The target is the thiol-disulfide isomerase and thioredoxin from Peptoniphilus, or possibly one domain of it.

Target sequence: MRNLQKIESFILENKYVLLYFGTETCSVCHGLKPQVQKLLSEYPMIKEKFIWVDDISEIRGQFQLFTFPVLIMYVEGKEFFRMARFVPIVELKEKLDRIMELSN

Starting antibody Fv, with heavy (HC) and light (LC) chains each numbered sequentially: VH: QVQLLESGGKLVKPGGSLRLSCAASGFTFSDYLMIWIRQAPGKGLEWISYIELGGGNKIYADSLMGRFTISRDNAKNSLYLQMNSLRTEDTAVYYCARFALIPAGPGNVVFLYDHWGQGTLVTVSS VL: DIVMTQSPLSLPVTPGEPASISCRSSQSVRTFLGKNLLEWYLQKPGQSPQLLIYLASNRFSGVPDRFSGSGSGTDFTLKISRVEAEDAGVYYCMQSLSNKATFGGGTKVEIK

Structure prediction before any mutation:
């Protein structure tokens, strides 16, 4: 409950939010994280949070997390896109660039 | 066109085992989560299990008490349900379904059971 | 598990008349960000189920506009404004908030 409230506040209090969901046992999740971090350094306006969930976490249902990793982009509290399981960094960059274009 | 065809349902004695198959065509099977749902004769729908794209994450209904195993073979476009220690209450039509991510408007996505097979009947009786 | 309770269990309807089906969940199926993860399915006689309504109120592709869904949190309603013969069958609500989806017990709509 408190972790969900913190995540909700983070989404609502920031204009651009990228959430990264993974699990401890997901080797793809651990390998992709630093690539996402490197990309996000080019977007200082985007606030990111990396969240590791366990098998029974209610976070899975609240965010509809059925496979991992999952990246969810929020703009002004609304989900704009998500990417799951296979996350090509080039495609992620293209989606982020489109949002920055539409916002300007 | 999307097609899902279940097979393997038959009469089995209590305590027996049975493997159901679901053959998929008309879509890229490996891009979708897959679900088993069952329906006892004259009764409602019961969700049983899902399996993620690569087969690593699997969730089961508590009512199965560990007796069933979901699996998939993406090279064969096939979903499976291994049923062990069968009981009379497992008598049902078993459906496979595709679990799809559907855009639901600006900033909105939803996961839906958008296509179901025709079902295969499993009868557990002495 | 989230228990889904439907009423009525059986609903005989004269063609052209409205129908209303209730679904109640044992706990809220609304996410913190406001999505009601509630679907409605129709199973016509001899057929597999088909999706009608998603996110409590959105019609799936190809579903006639005489079908409408409403509600939030724990209380949901499916309405058919003018029932047609082809609407006969069993209607199920389903929650998808928990990792383990659950269905209501069903409401059988019969054409008189």
């Amino acid at each position: 409950m408190r972790n969900l409230q913190k995540i909700e506040s983070f989404i609502l209090e920031n204009k651009y939010v990228l959430l990264y969901f993974g699990t401890e046992t997901c080797s793809v999740c651990h390998g992709l994280k630093p690539q996402v971090q490197k990309l996000l350094s080019e977007y200082p306006m985007i606030k990111e949070k990396f969240i590791w969930v366990d098998d029974i976490s209610e976070i899975r249902g609240q965010f509809q997390l059925f496979t991992f990793p999952v990246l969810i982009m929020y703009v002004e509290g609304k989900e704009f896109f998500r990417m799951a399981r296979f996350v090509p960094i080039v495609e992620l960059k293209e989606k982020l660039d489109r949002i920055m274009e539409l916002s300007n | 066109q999307v097609q899902l065809l279940e097979s393997g349902g038959k009469l089995v004695k209590p305590g027996g085992s049975l493997r159901l198959s679901c053959a998929a065509s008309g879509f890229t099977f490996s891009d979708y989560l897959m679900i088993w749902i069952r329906q006892a004769p004259g009764k409602g729908l019961e969700w049983i299990s899902y399996i993620e794209l690569g087969g690593g994450n699997k969730i089961y209904a508590d009512s199965l008490m560990g007796r069933f195993t979901i699996s998939r073979d993406n090279a064969k476009n096939s979903l499976y349900l291994q049923m062990n220690s069968l009981r009379t209450e497992d008598t049902a039509v078993y459906y496979c379904a595709r679990f799809a991510l559907i855009p639901a408007g600006p900033g909105n996505v939803v996961f839906l059971y958008d296509h179901w097979g025709q079902g295969t009947l499993v009868t557990v009786s002495s | 598990d989230i228990v889904m309770t439907q009423s009525p269990l059986s609903l005989p309807v004269t063609p052209g008349e409205p129908a209303s089906i209730s679904c109640r969940s044992s706990q809220s199926v609304r996410t913190f960000l406001g999505k009601n993860l509630l679907e409605w399915y129709l199973q016509k006689p001899g057929q597999s189920p088909q999706l009608l309504i998603y996110l409590a109120s959105n019609r799936f592709s190809g579903v006639p506009d005489r079908f409408s869904g409403s509600g939030s949190g724990t209380d949901f309603t499916l309405k058919i404004s003018r029932v047609e013969a082809e609407d006969a069958g069993v209607y199920y609500c389903m929650q998808s908030l928990s990792n383990k989806a659950t269905f209501g017990g069903g409401t059988k709509v019969e054409i008189k």

All structures and binding changes here are computed predictions, not measurements.

## Variant 1: HC Val110Arg

Against the target, the HC Val110Arg variant is predicted to perform far worse than the starting design, which remains the current lead. HC Val110, in CDR-H3, only grazes target Gln64. With arginine, the complex cannot be modelled reliably. A long, charged side chain may disturb the loop, but there are no dependable contacts to confirm this.

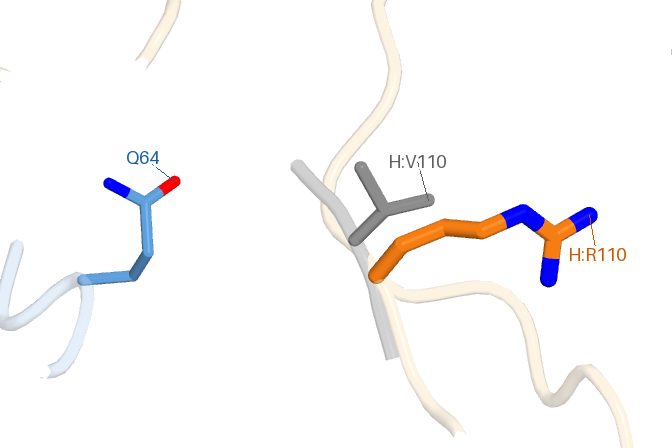
HC Val110Arg near target Gln64, with the old side chain in gray, the new one in orange and target residues in blue. The close-ups each come from a single predicted structure, whose polar contacts are dashed; the description keeps to bonds found in a majority of the models.

## Variant 2: HC Phe111Ile

The complex bearing HC Phe111Ile is likely looser than with the current lead. The CDR-H3 phenylalanine rests against target Gln64 and Phe66, whereas the isoleucine variant has no trustworthy binding geometry. Isoleucine is still hydrophobic, so the flat ring may be what matters.

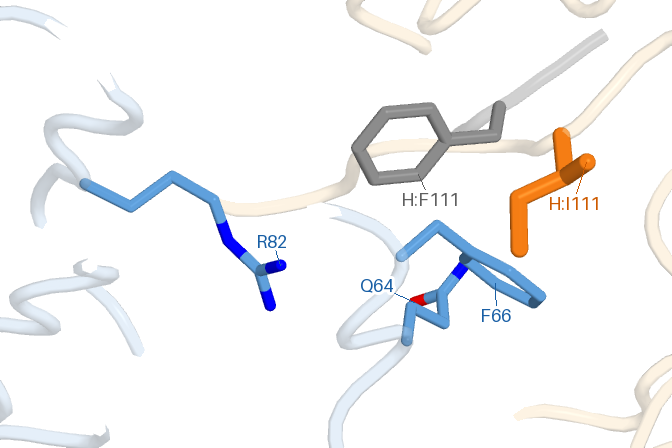
HC Phe111Ile with target Gln64, Phe66 and Arg82.

## Variant 3: LC Ser96Arg

Modelling suggests that, upon LC Ser96Arg, the binder gains affinity. The CDR-L3 serine has no consistent contact with the target, while arginine hydrogen-bonds to target Gln64, with backbone bonding as well. Its reach and hydrogen-bond donors seem to suit this polar loop residue, outweighing the loss of HC Phe111's packing against that same glutamine. This variant becomes the current lead.

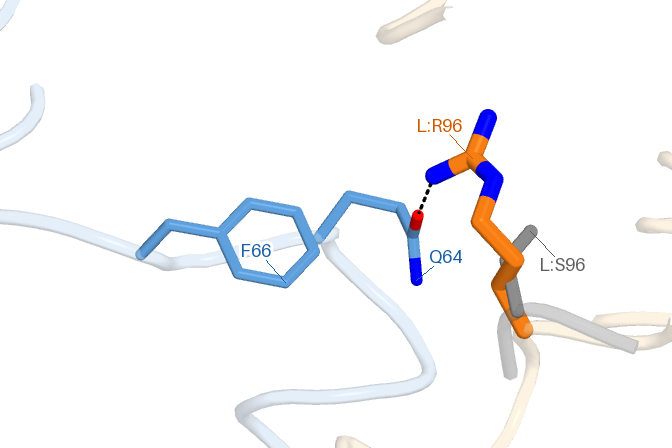
LC Ser96Arg with target Gln64 and Phe66.

## Variant 4: HC Tyr50Trp and LC Leu33Phe

Consider HC Tyr50Trp together with LC Leu33Phe. Predicted affinity is lowered relative to the current lead. In CDR-H2, tryptophan meets target Phe66 as tyrosine does. In CDR-L1, phenylalanine keeps leucine's contacts with target Ile11 and Tyr74 but trades Leu12 for Phe63. Either larger side chain could crowd its site, and their effects cannot be separated.

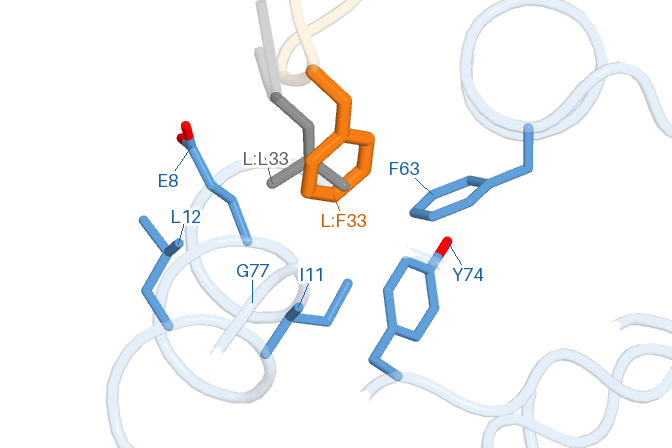
LC Leu33Phe with target Ile11, Leu12, Phe63 and Tyr74.

## Variant 5: HC Gly107Arg

The thing to know about HC Gly107Arg is that it leaves the predicted interaction about the same. The CDR-H3 glycine skims target Glu79 and Phe80. Arginine lies against Phe80 but forms no salt bridge with Glu79, and the added packing brings no evident benefit. The current lead keeps glycine.

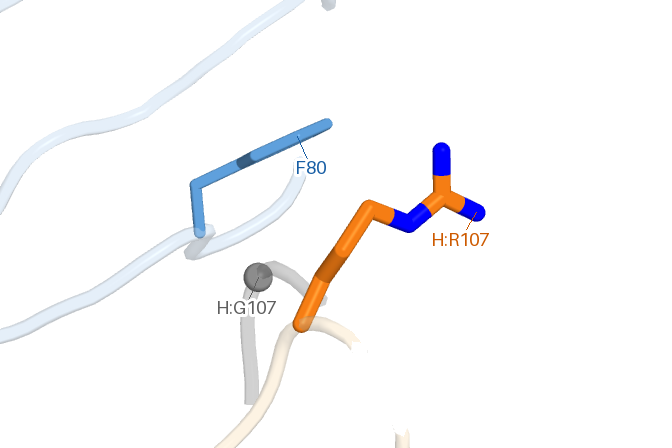
HC Gly107Arg with target Phe80, the old binder laid onto the new pose.

## Variant 6: HC Phe99Trp

The HC Phe99Trp variant performs worse than the current lead in the prediction. Both rings contact target Phe66 from CDR-H3, so the contacts do not explain the drop. The larger indole may fit less well among the binder residues surrounding Phe66.

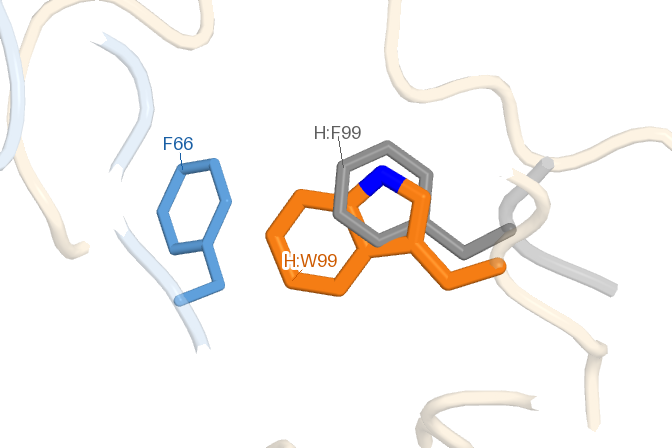
HC Phe99Trp with target Phe66.

## Variant 7: HC Glu52Asp

With HC Glu52Asp, the complex is likely about as tight as with the current lead. The CDR-H2 glutamate hydrogen-bonds to target Thr67 and forms a salt bridge with Arg85. The shorter aspartate loses both and only brushes target Phe66 and Thr67. These polar bonds may contribute little net stability, perhaps because water competes for them. Glutamate stays.

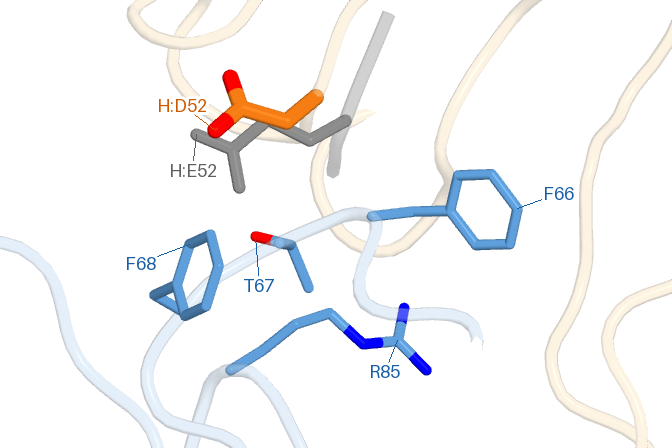
HC Glu52Asp with target Phe66, Thr67 and Arg85.

## Variant 8: HC Tyr50Leu and HC Phe111Thr

Modelling suggests that the binder loses affinity upon HC Tyr50Leu and HC Phe111Thr. Leucine preserves contact with target Phe66, but threonine gives up the ring's packing there and hardly reaches Gln64 or Phe66. LC Leu33 also loses target Ile11, and LC Lys35 its salt bridge to target Glu79. Removing the ring at HC 111 is a plausible cause, given variant 2, though the leucine may contribute.

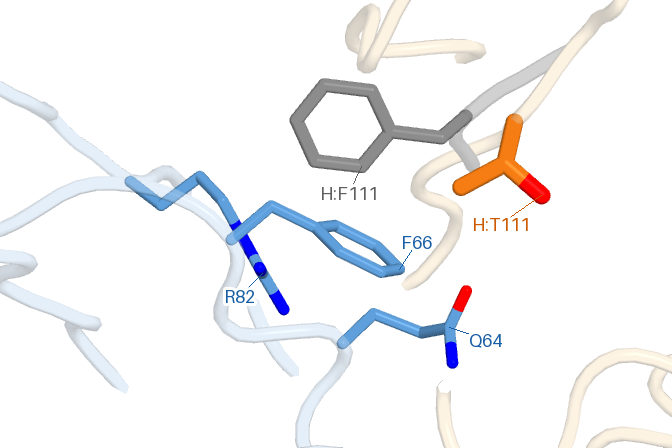
HC Phe111Thr with target Gln64, Phe66 and Arg82.

## Variant 9: HC Leu53Ile

Consider HC Leu53Ile. Predicted affinity is neither clearly raised nor lowered. Both CDR-H2 side chains lie against target Arg85, suggesting that this contact tolerates either branching pattern. The current lead retains leucine.

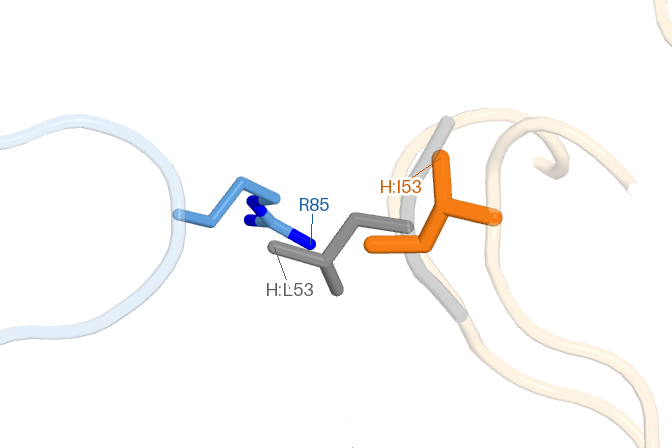
HC Leu53Ile with target Arg85.

## Variant 10: HC Asn108Tyr and LC Phe32Trp

Combining HC Asn108Tyr with LC Phe32Trp weakens the modelled interaction. In CDR-H3, tyrosine presses against target Glu79, which asparagine scarcely meets. In CDR-L1, tryptophan keeps the packing with target Leu4 and Glu8 and the backbone hydrogen bond to Gln62, and extends its packing to Ile11, Gln62 and Phe63.

However, LC Thr31 loses target Gln62, LC Leu33 loses Ile11, and LC Lys35 loses its Glu79 salt bridge. The added bulk appears to displace neighbours, though neither replacement can be singled out.

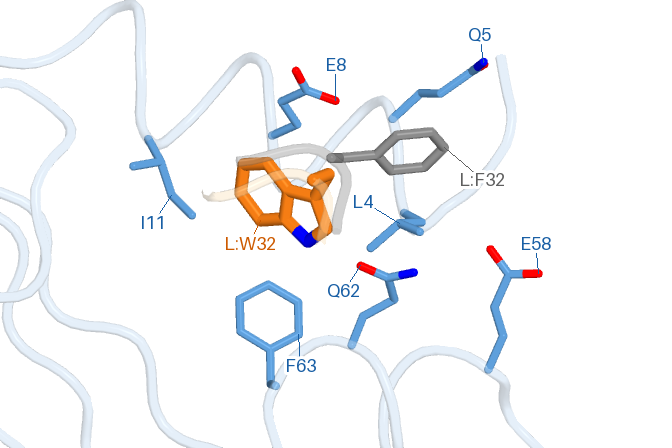
LC Phe32Trp with target Leu4, Glu8, Ile11, Gln62 and Phe63.

## Variant 11: HC Phe111Tyr

Against the target, the HC Phe111Tyr variant is predicted to perform better than the current lead, and takes its place. Tyrosine preserves the aromatic contact with target Phe66. Its hydroxyl may suit the polar surroundings, but no new hydrogen bond appears, so the contacts leave the gain unexplained.

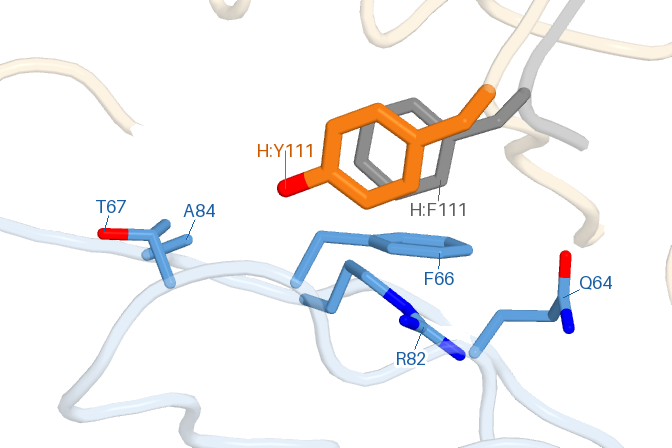
HC Phe111Tyr with target Gln64, Phe66, Thr67 and Arg82.

## Variant 12: HC Gly107Asn

The complex bearing HC Gly107Asn is likely no different in strength from that of the current lead. Asparagine settles against target Phe80, where glycine makes only glancing contact with Glu79 and Phe80. As with arginine, a side chain seems tolerated but unrewarded, and glycine stays.

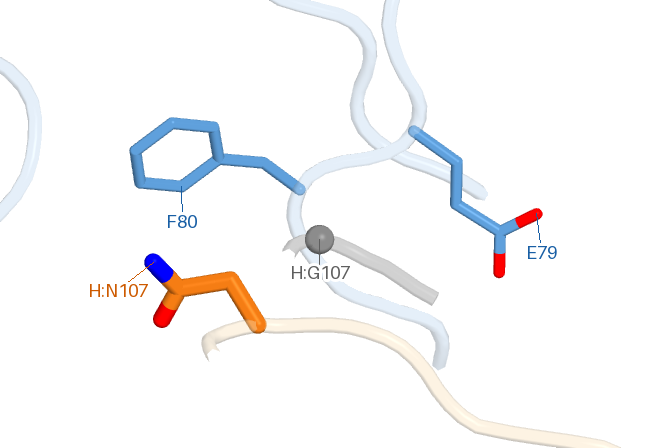
HC Gly107Asn with target Glu79 and Phe80.

## Variant 13: HC Gly107Arg

Modelling suggests that upon HC Gly107Arg, now alongside HC Tyr111, the binder retains about the same affinity. Arginine again turns glycine's light touch into packing against target Phe80, with no salt bridge to Glu79. The position appears permissive in both backgrounds, and the current lead is unchanged.

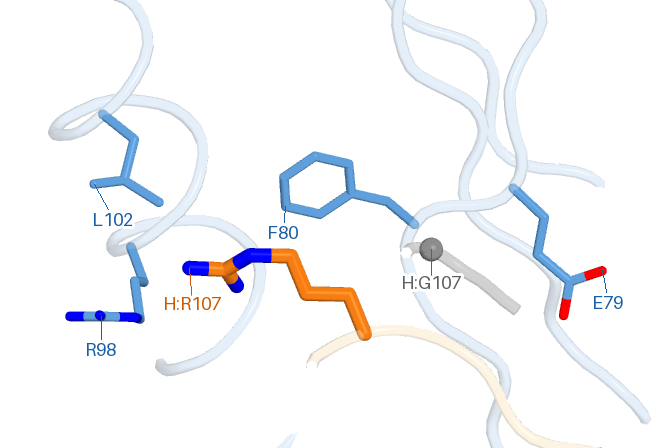
HC Gly107Arg with target Glu79, Phe80, Arg98 and Leu102.

## Variant 14: LC Phe32Arg

Consider LC Phe32Arg. Relative to the current lead, predicted affinity is raised. Phenylalanine lies along target Met1, Leu4, Gln5 and Glu8. Arginine gives up Met1 and Gln5, keeps Leu4 and the backbone hydrogen bond to Gln62, and adds packing with Gln62 and a salt bridge to Glu8. HC Pro106 also gains contact with target Phe80.

Arginine probably suits this helix surface because its aliphatic stem can cover the leucine while its charged tip pairs with the glutamate. This variant becomes the current lead.

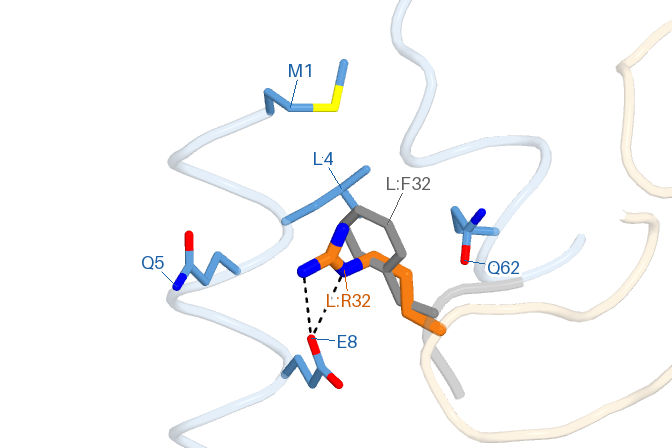
LC Phe32Arg with target Met1, Leu4, Gln5, Glu8 and Gln62.

## Variant 15: HC Asn57Val and HC Val109Phe

Together, HC Asn57Val and HC Val109Phe weaken the predicted interaction. The CDR-H2 asparagine hydrogen-bonds to the backbone of target Phe66, which valine's side chain cannot do, leaving only marginal contact. In CDR-H3, phenylalanine keeps target Glu79 and exchanges Arg82 for Phe80 and Phe81, while HC Pro106 loses Phe80. The missing hydrogen bond, the bulkier ring or both could be responsible.

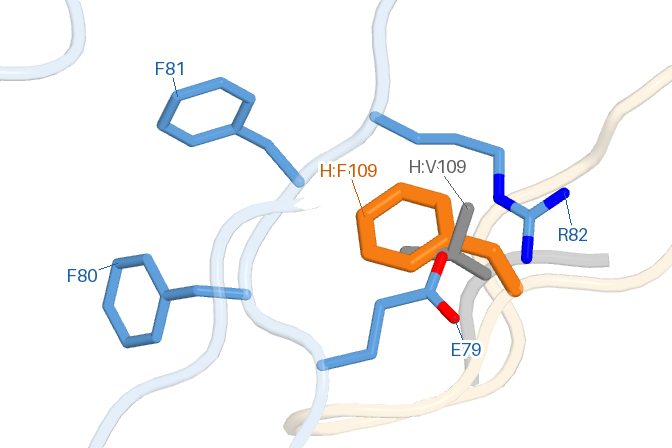
HC Val109Phe with target Glu79, Phe80, Phe81 and Arg82.

## Variant 16: HC Tyr111Thr

The HC Tyr111Thr variant is predicted to perform far worse than the current lead. Tyrosine sits against target Phe66, whereas threonine holds no lasting contact with the target. The losses spread: HC Leu101 leaves target Arg82, HC Val109 leaves Glu79, and LC Arg32 no longer packs against Gln62. This single replacement supports the inference that a ring at HC 111 helps seat the wider interface.

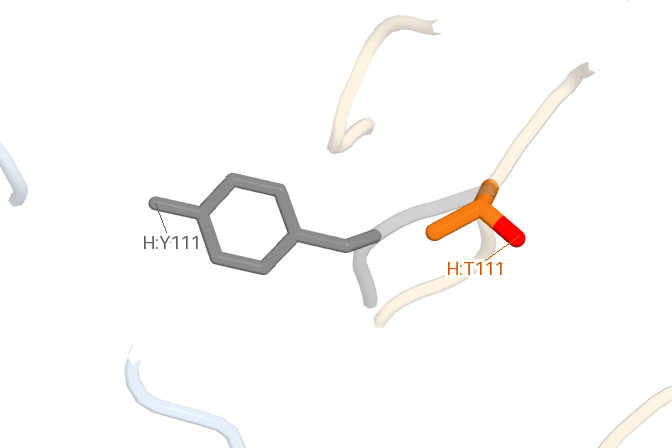
HC Tyr111Thr, with the old binder laid onto the new pose and no target residue close enough to be drawn.

## Variant 17: HC Tyr50Thr and HC Val109Ile

The complex bearing HC Tyr50Thr and HC Val109Ile is likely tighter than with the current lead. Threonine largely withdraws from target Phe66, and HC Ile59 now contacts that ring. HC Ile109 keeps target Glu79 and trades Arg82 for Phe80 and Phe81. LC Asn99 gains hydrogen bonds to target Gln64 and the Arg60 backbone, while LC Leu97 loses Gln62.

The smaller threonine may let neighbours close in, and isoleucine may suit the aromatic strand. Yet phenylalanine reaches the same strand residues in variant 15, so those contacts alone do not guarantee a gain. Neither replacement can take sole credit, and both are carried forward.

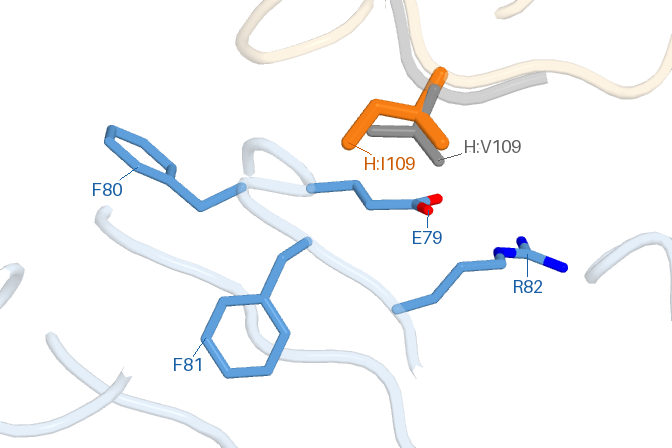
HC Val109Ile with target Glu79, Phe80, Phe81 and Arg82.

## The final design

Variant 17 is the best overall, carrying HC Tyr50Thr, HC Val109Ile, HC Phe111Tyr, LC Phe32Arg and LC Ser96Arg. Its interface is modelled with confidence, and it is predicted to bind far better than the starting design.

Final sequence: VH: QVQLLESGGKLVKPGGSLRLSCAASGFTFSDYLMIWIRQAPGKGLEWISTIELGGGNKIYADSLMGRFTISRDNAKNSLYLQMNSLRTEDTAVYYCARFALIPAGPGNIVYLYDHWGQGTLVTVSS VL: DIVMTQSPLSLPVTPGEPASISCRSSQSVRTRLGKNLLEWYLQKPGQSPQLLIYLASNRFSGVPDRFSGSGSGTDFTLKISRVEAEDAGVYYCMQRLSNKATFGGGTKVEIK

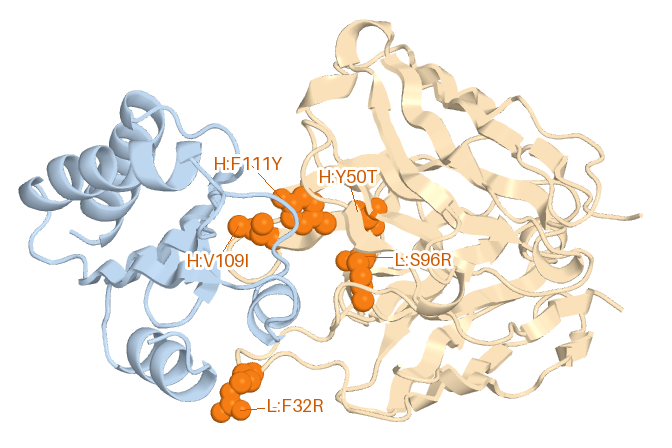
The whole final complex, with the target in pale blue, the binder in pale orange and side chains that differ from the start as orange spheres.

## What this target wants

The predictions favor enclosing target Phe66 with HC Leu33, Ile59, Phe99 and Tyr111, while HC Asn57 bonds to its backbone. HC 111 needs an aromatic ring, preferably tyrosine, and HC 99 does better with phenylalanine than tryptophan.

They also favor long polar side chains with specific partners: LC Arg96 for target Gln64 and LC Arg32 for target Glu8. In the final model, LC Asn99 adds hydrogen bonds around target Gln64, and LC Lys35 pairs with target Glu79. Aliphatic residues cover the hydrophobic patches, with LC Leu33 against target Ile11, Leu12, Phe63 and Tyr74, and HC Ile109 along the strand at target Phe80 and Phe81. HC Ile109 and the small HC Thr50 are supported only as a pair.

HC 52, 53 and 107 tolerate the replacements tried, without predicted gain. The predictions argue against arginine at HC 110, against losing the ring at HC 111 and, less certainly because most such replacements come in pairs, against adding aromatic bulk simply to make more contact.